The target is an oxidoreductase from Mycobacterium tuberculosis.

Target sequence: MPALLRGLARSGRDRSAFEVSCEVMVATGADDAELAAACTATRKQIAFYGSTPAYRKVLEQHGWGDLHPELHRLSKLGEWEAMGGLIDDEMLGAFAVVGPVDTIAGALRNRCEGVVDRVLPIFMAASQECINAALQDFRR

Starting minibinder sequence: DERYSRLRQEDLDDFAEAAASMLGIDPDDDGVRVSYYVDDDGQFYLVIEYDGEREEFPILVSLLQ

Backbone model:
Amino acid sequence: MPALLRGLARSGRDRSAFEVSCEVMVATGADDAELAAACTATRKQIAFYGSTPAYRKVLEQHGWGDLHPELHRLSKLGEWEAMGGLIDDEMLGAFAVVGPVDTIAGALRNRCEGVVDRVLPIFMAASQECINAALQDFRR
Amino acid sequence: DERYSRLRQEDLDDFAEAAASMLGIDPDDDGVRVSYYVDDDGQFYLVIEYDGEREEFPILVSLLQ
Repeated sequence: MPALLRGLARSGRDRSAFEVSCEVMVATGADDAELAAACTATRKQIAFYGSTPAYRKVLEQHGWGDLHPELHRLSKLGEWEAMGGLIDDEMLGAFAVVGPVDTIAGALRNRCEGVVDRVLPIFMAASQECINAALQDFRR
Repeated sequence: DERYSRLRQEDLDDFAEAAASMLGIDPDDDGVRVSYYVDDDGQFYLVIEYDGEREEFPILVSLLQ
């Protein structure tokens, strides 16, 4: 694991009680097709969260509370592909870092600057090669 | 742990129901096994096991702040 991804583990047994970590979904790819697939997977994941009562407040905090009842209704119908289509680019960008592999490190630094003790990137539908490349740039 | 104290059993049940549905599995099927774990980096995962298959779903707990 890259040093950044392992930083929290060094803090000891009670590390989760007092550190601020930022879980960030990442949609990236080595070419346009791979990037598009990662975005589709990420939209579907956001729709999964937004369909549940626990994440309703999260949507409301962004002004997107009206989306929750529709996501919840569609989840009851099993319409998971359609639900991902309800997640527009603004919503995608609010919850994820999106872009070509060489842009990911800078975007992660910008997302977490100033407040967060560490970042925990969660890659959606990415090959291990893409993950390694994105994280290698993060390390310089 | 205070981070996970915001996750009520009802919330976990809602996540599991949605995850099973997304996999095309009846969440009430007796063969469905639901579990949870936290990895070394503190990332929470929901685990669904059914018919010999195992699927993991990350749950972004930090967003619930």

All structures and effects described here are computed predictions, and none has been confirmed by experiment.

The first mutant carries D1S, E2D, D41R and F44L, and its predicted binding call against the target is a gain. Binder D41 forms a salt bridge and a backbone hydrogen bond with target R118. Arginine instead hydrogen-bonds to the backbone of target P121 and still rests on L120, while binder R3 gains a salt bridge to target E23. The other swaps make little or no contact, but none is isolated. All four enter the parent sequence, the best design so far.

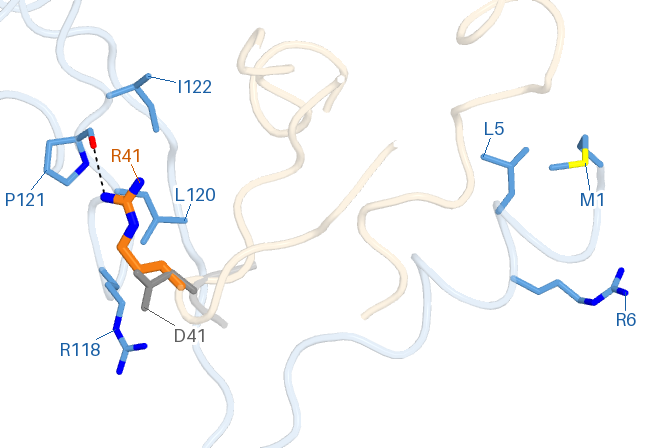
D41R near target R118, L120 and P121, with the old side chain gray, the new one orange and target residues blue. In every panel, a dashed line is a polar contact in that particular model; the text follows the consensus of the predictions, so the two can differ.

The mutant with S1V, F15A, L63P and L64I is predicted to perform far worse than the parent sequence. It has no reliable pose. In the parent, binder F15, L63 and L64 all meet target Y55, so disruption of this hydrophobic cluster is a plausible cause.

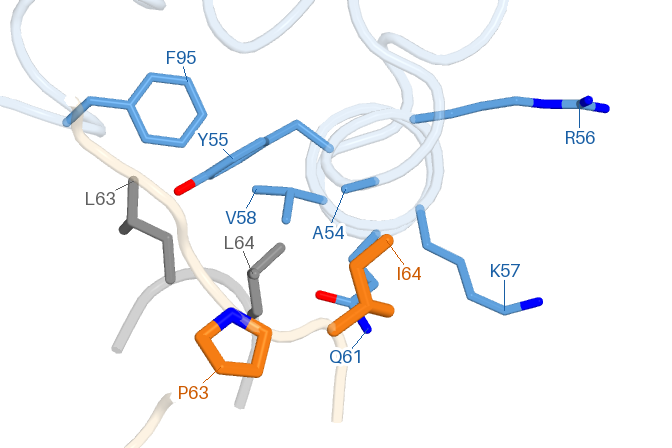
L64I and L63P, laid onto the parent's pose, near target A54, Y55 and F95.

Modelling R8F, L12M, I59G and L60R suggests far poorer binding. The binder cannot be placed with confidence. Glycine removes the side chain that lay against target F48, and arginine brings a charge where leucine fitted against target E23, M25 and Y49. Either could be costly.

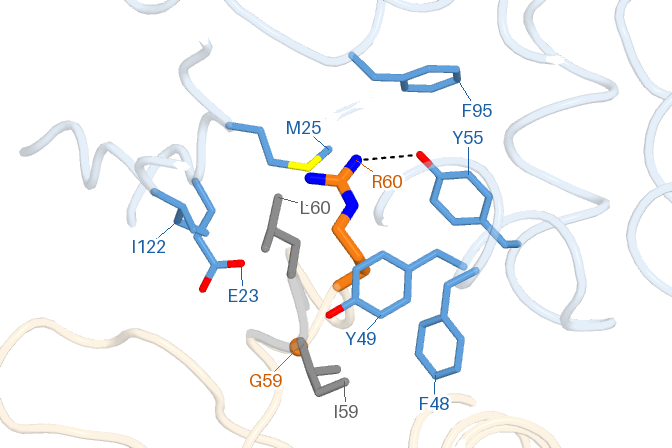
L60R and I59G near target E23, M25, F48 and Y49.

With D11W, Q43K and I59N in the binder, predicted affinity falls sharply. No dependable pose emerges. The original residues touch target A54, E23 and I122, and F48, respectively, and a polar asparagine probably suits the F48 ring less well than isoleucine.

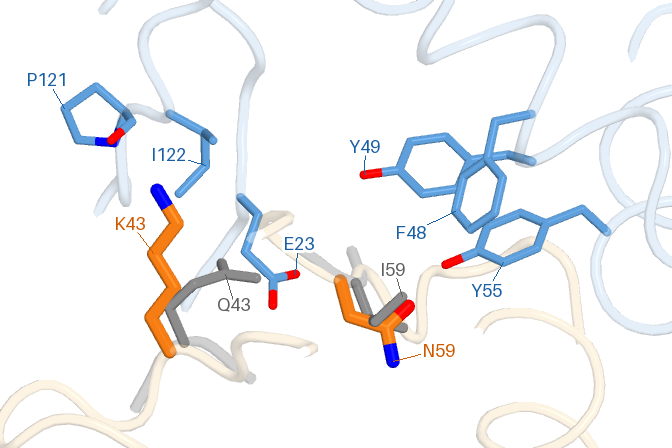
Q43K and I59N, laid onto the parent's pose, near target E23, F48 and I122.

Together, R3A, Q43Y, L44M and V61Q are expected to lower affinity greatly. Alanine loses the salt bridge to target E23, although binder Q61 keeps its backbone bond there. The tyrosine reaches target L120 and P121, but the pose shifts and binder A18 and S21 lose interactions with target W80, which may outweigh the local gain.

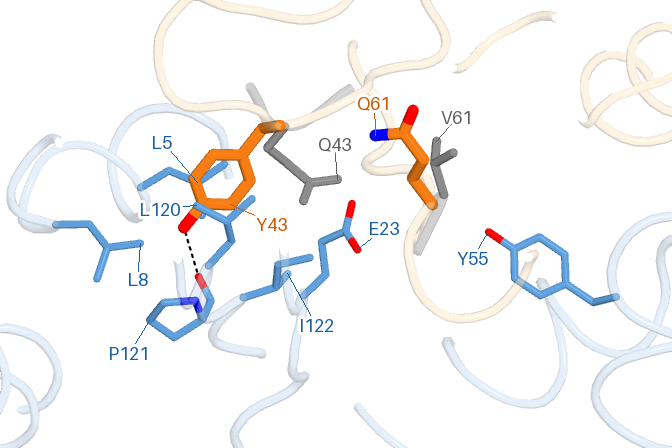
Q43Y and V61Q near target E23, L120, P121 and I122.

The computed binding call for F15S with Q43T is a large loss. Binder F15 covers target T52, A54 and Y55, whereas serine only grazes F48 and T52. Threonine keeps target I122 but not E23, and binder S21 leaves target W80. Losing the aromatic ring probably contributes.

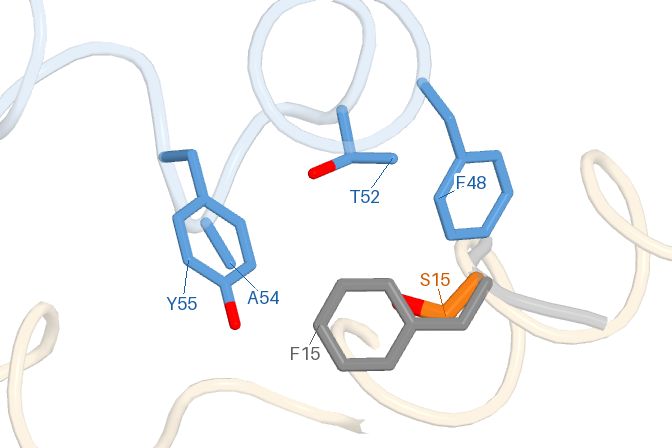
F15S near target F48, T52, A54 and Y55.

The mutant with D2V, A18L, Q43F and V61R is predicted to fare far worse than the parent sequence. Binder A18 nestles against target F48 and W80, while leucine meets T52, H72 and K76 in a shifted pose. Binder R3 loses its salt bridge and S21 its hydrogen bond to target W80, suggesting that added bulk displaces the binder.

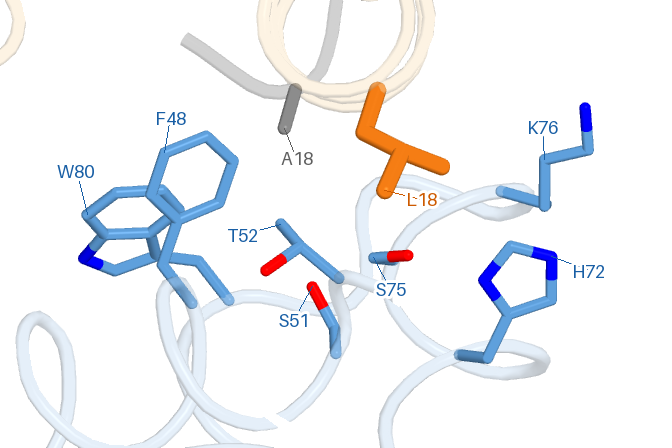
A18L near target F48, T52, H72, K76 and W80.

Modelling L44F with I59L suggests much poorer binding. Binder position 44 has no stable target contact in either form. Leucine at 59 gives up target F48, only brushing E23 and Y49, and the pose moves. Side-chain shape may matter here, though an internal effect of restoring F44 is also possible.

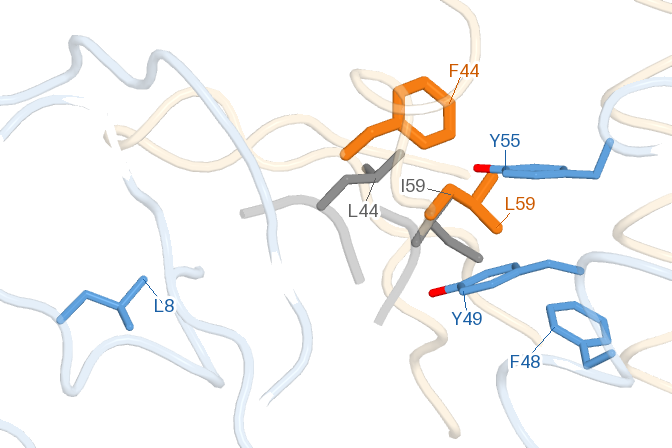
I59L and L44F with target L8, F48, Y49 and Y55.

When Y4I and F15G enter the binder, predicted affinity drops steeply. The resulting pose is uncertain. Two rings disappear, one from target L8 and one from the T52, A54 and Y55 patch, and glycine may also destabilize the binder's helix.

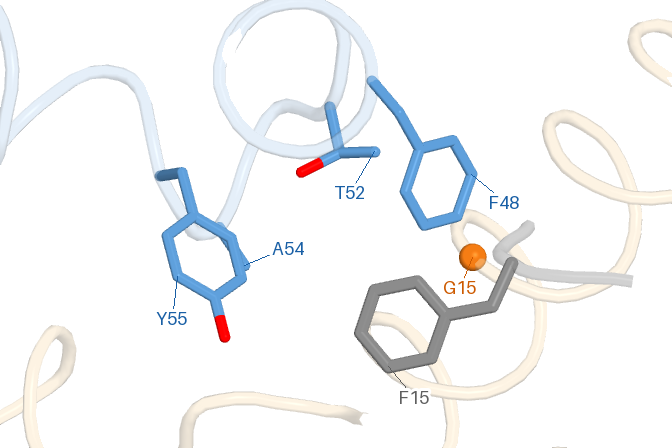
F15G near target F48, T52, A54 and Y55.

The swaps A18V, V38K, Y45R and I59K are expected to lower affinity substantially. With no trustworthy pose, any explanation rests on the parent: valine may crowd target F48 and W80, and the lysines put charge beside the nonpolar target residues L8 and F48.

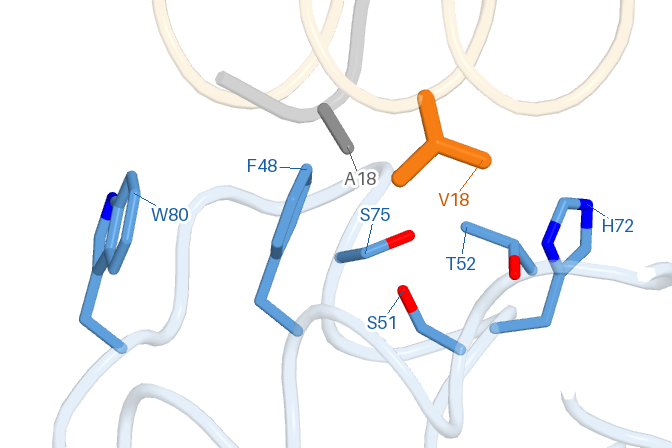
A18V near target F48, T52 and W80.

The predicted binding call for D14S with R41N is essentially no change. Serine loosens the contact with target P53, and asparagine retains target L120 without bonding to P121. Neither interaction appears essential, and the parent sequence stays as it is.

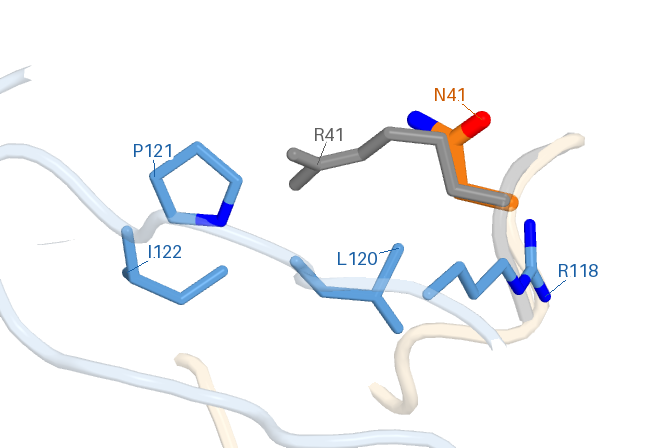
R41N near target R118, L120 and P121.

The mutant with R8Q, D11N, A19R and R41Q is predicted to perform much worse than the parent sequence. Binder N11 keeps target A54, and R19 keeps target F48 while adding a hydrogen bond to Q45. Binder Q41 loses the bond to target P121 and only skims R118 and L120. These modest changes do not readily explain so large a loss.

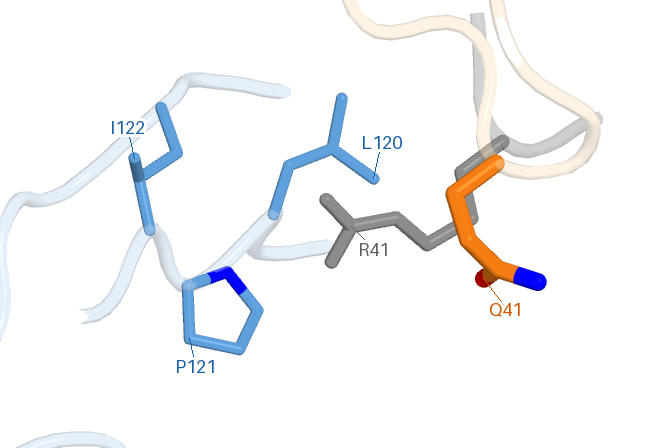
R41Q near target L120, P121 and I122.

Modelling D2A, A18S and P58V suggests far weaker binding. Serine adds a hydrogen bond to target S51, and valine preserves the backbone bonds to target Q45 and Y49 but no longer packs against Q45. Binder S21, M22 and R41 lose interactions with target W80, F48 and P121, respectively, for which the new bond apparently cannot compensate.

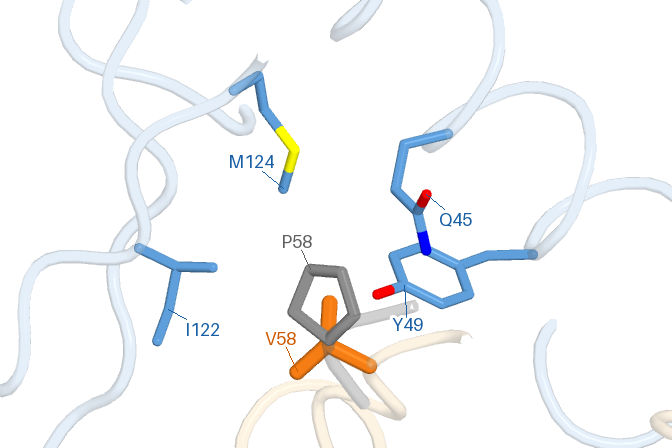
P58V near target Q45, Y49 and I122.

With A18G and L64Y in the binder, predicted affinity falls. Glycine scarcely reaches target F48 and W80, and tyrosine retains target Y55 but not A54. Binder A19 and I59 also come away from F48. The thinner packing may outweigh a new backbone bond from binder R41 to target R118.

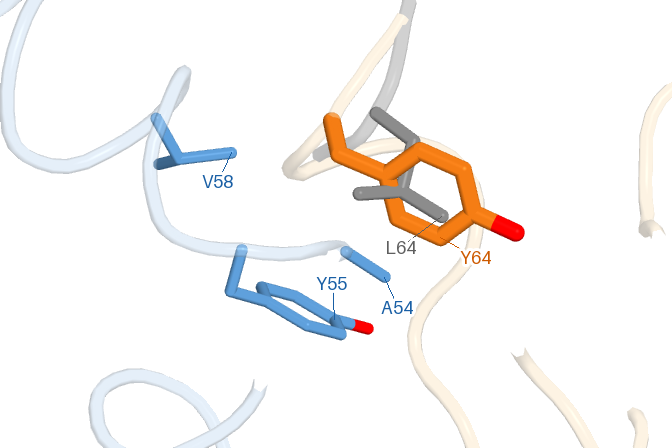
L64Y near target A54, Y55 and V58.

Y4F and A19G in the binder are expected to raise affinity. Without its hydroxyl, the ring at binder position 4 exchanges target L8 for M1, L5 and A9, a nonpolar surface suited to phenylalanine. Glycine weakens the contact with target F48, so the ring is a plausible but unproven source of the gain. Both swaps join the parent sequence.

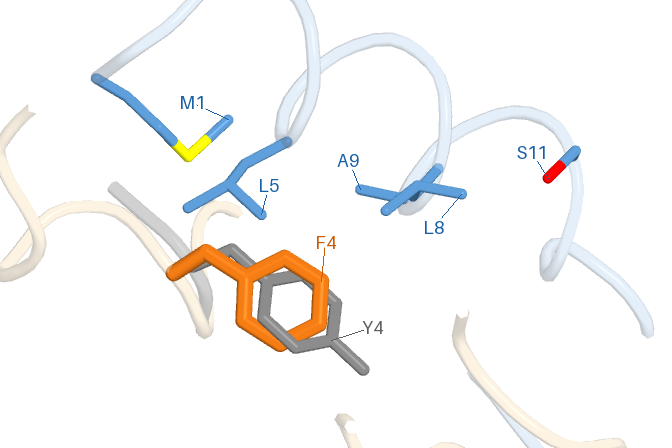
Y4F near target M1, L5, L8 and A9.

The computed binding call for R8E, L12I, Q43H and L64A is a large loss. No credible pose results. In the parent, binder L12 lies against target P2 and L5, Q43 against E23 and I122, and L64 against A54 and Y55, so several patches may be disturbed at once.

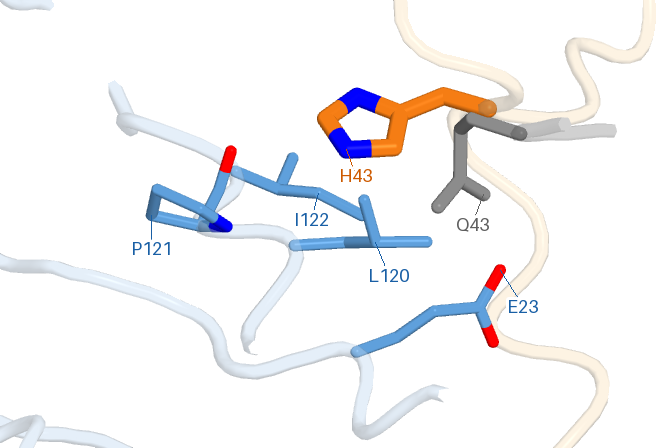
Q43H near target E23, L120 and I122.

The mutant with S5V, A18V, Y37I and Q43Y is predicted to fall far short of the parent sequence. Binder V18 keeps target F48 but trades W80 for T52 and S75, while Y43 adds target L120. The pose shifts, and binder S21 loses its hydrogen bonds to target S75 and W80. Extra bulk at 18, 43 or both may be responsible.

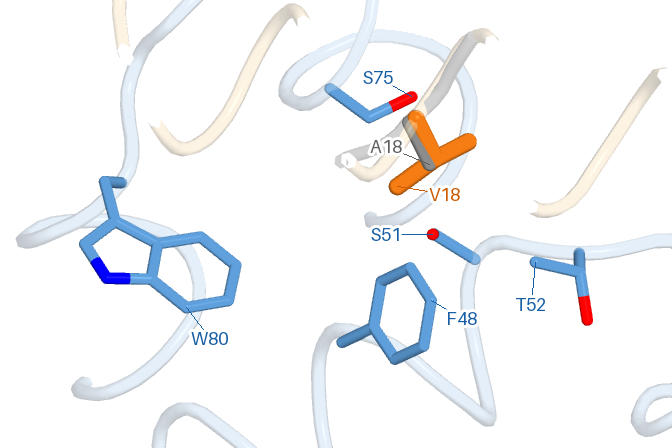
A18V near target F48, T52, S75 and W80.

Modelling S5A, P27V and Y45R suggests better binding. Alanine, like serine, only brushes target M1, and binder positions 27 and 45 have no lasting contact before or after. Binder D2 gains target M1, while Q43 loses target E23. The contacts do not explain the improvement. All three swaps are carried forward.

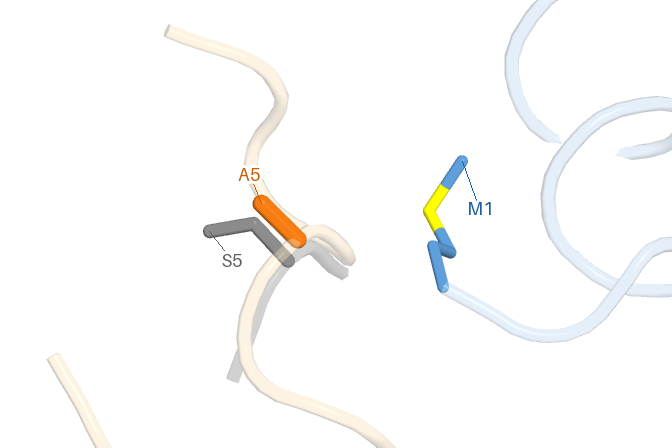
S5A near target M1.

This last mutant is the best design overall, with a confident modelled interface and far better predicted binding than the start. It carries D1S, E2D, Y4F, S5A, A19G, P27V, D41R, F44L and Y45R.

Final sequence: SDRFARLRQEDLDDFAEAGASMLGIDVDDDGVRVSYYVDDRGQLRLVIEYDGEREEFPILVSLLQ

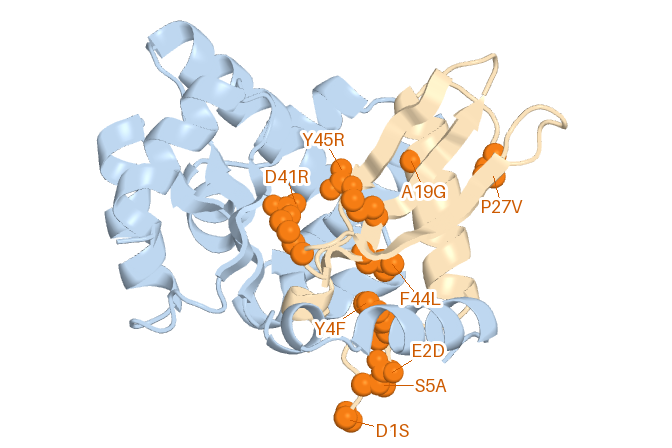
The final complex, with the target pale blue, the binder pale orange and side chains that differ from the start as orange spheres.

The predictions favor keeping the binder's central contacts intact, although every swap is tested in company and single-position preferences remain inferences. In the helix, they favor aromatic F15 on target T52, A54 and Y55, and small A18 against target F48 and W80; mutants with glycine, serine, valine or leucine at 18 all fare worse. Beside these, binder S21 supplies hydrogen bonding to W80 and M22 supplies nonpolar packing.

In the binder's tail, the favored arrangement has isoleucine at 59 on target F48, leucines at 60, 63 and 64 around target Y49 and Y55, and backbone bonds from positions 61 and 62 to target E23. At the edges, the best design places binder F4 on the target's nonpolar N-terminal region and pairs R3 with target E23, while arginine or asparagine at 41 can cover target L120. The predictions argue against shrinking binder F15, putting rings at 43, making 59 or 60 polar, or adding contacts at the cost of moving the helix away from target W80.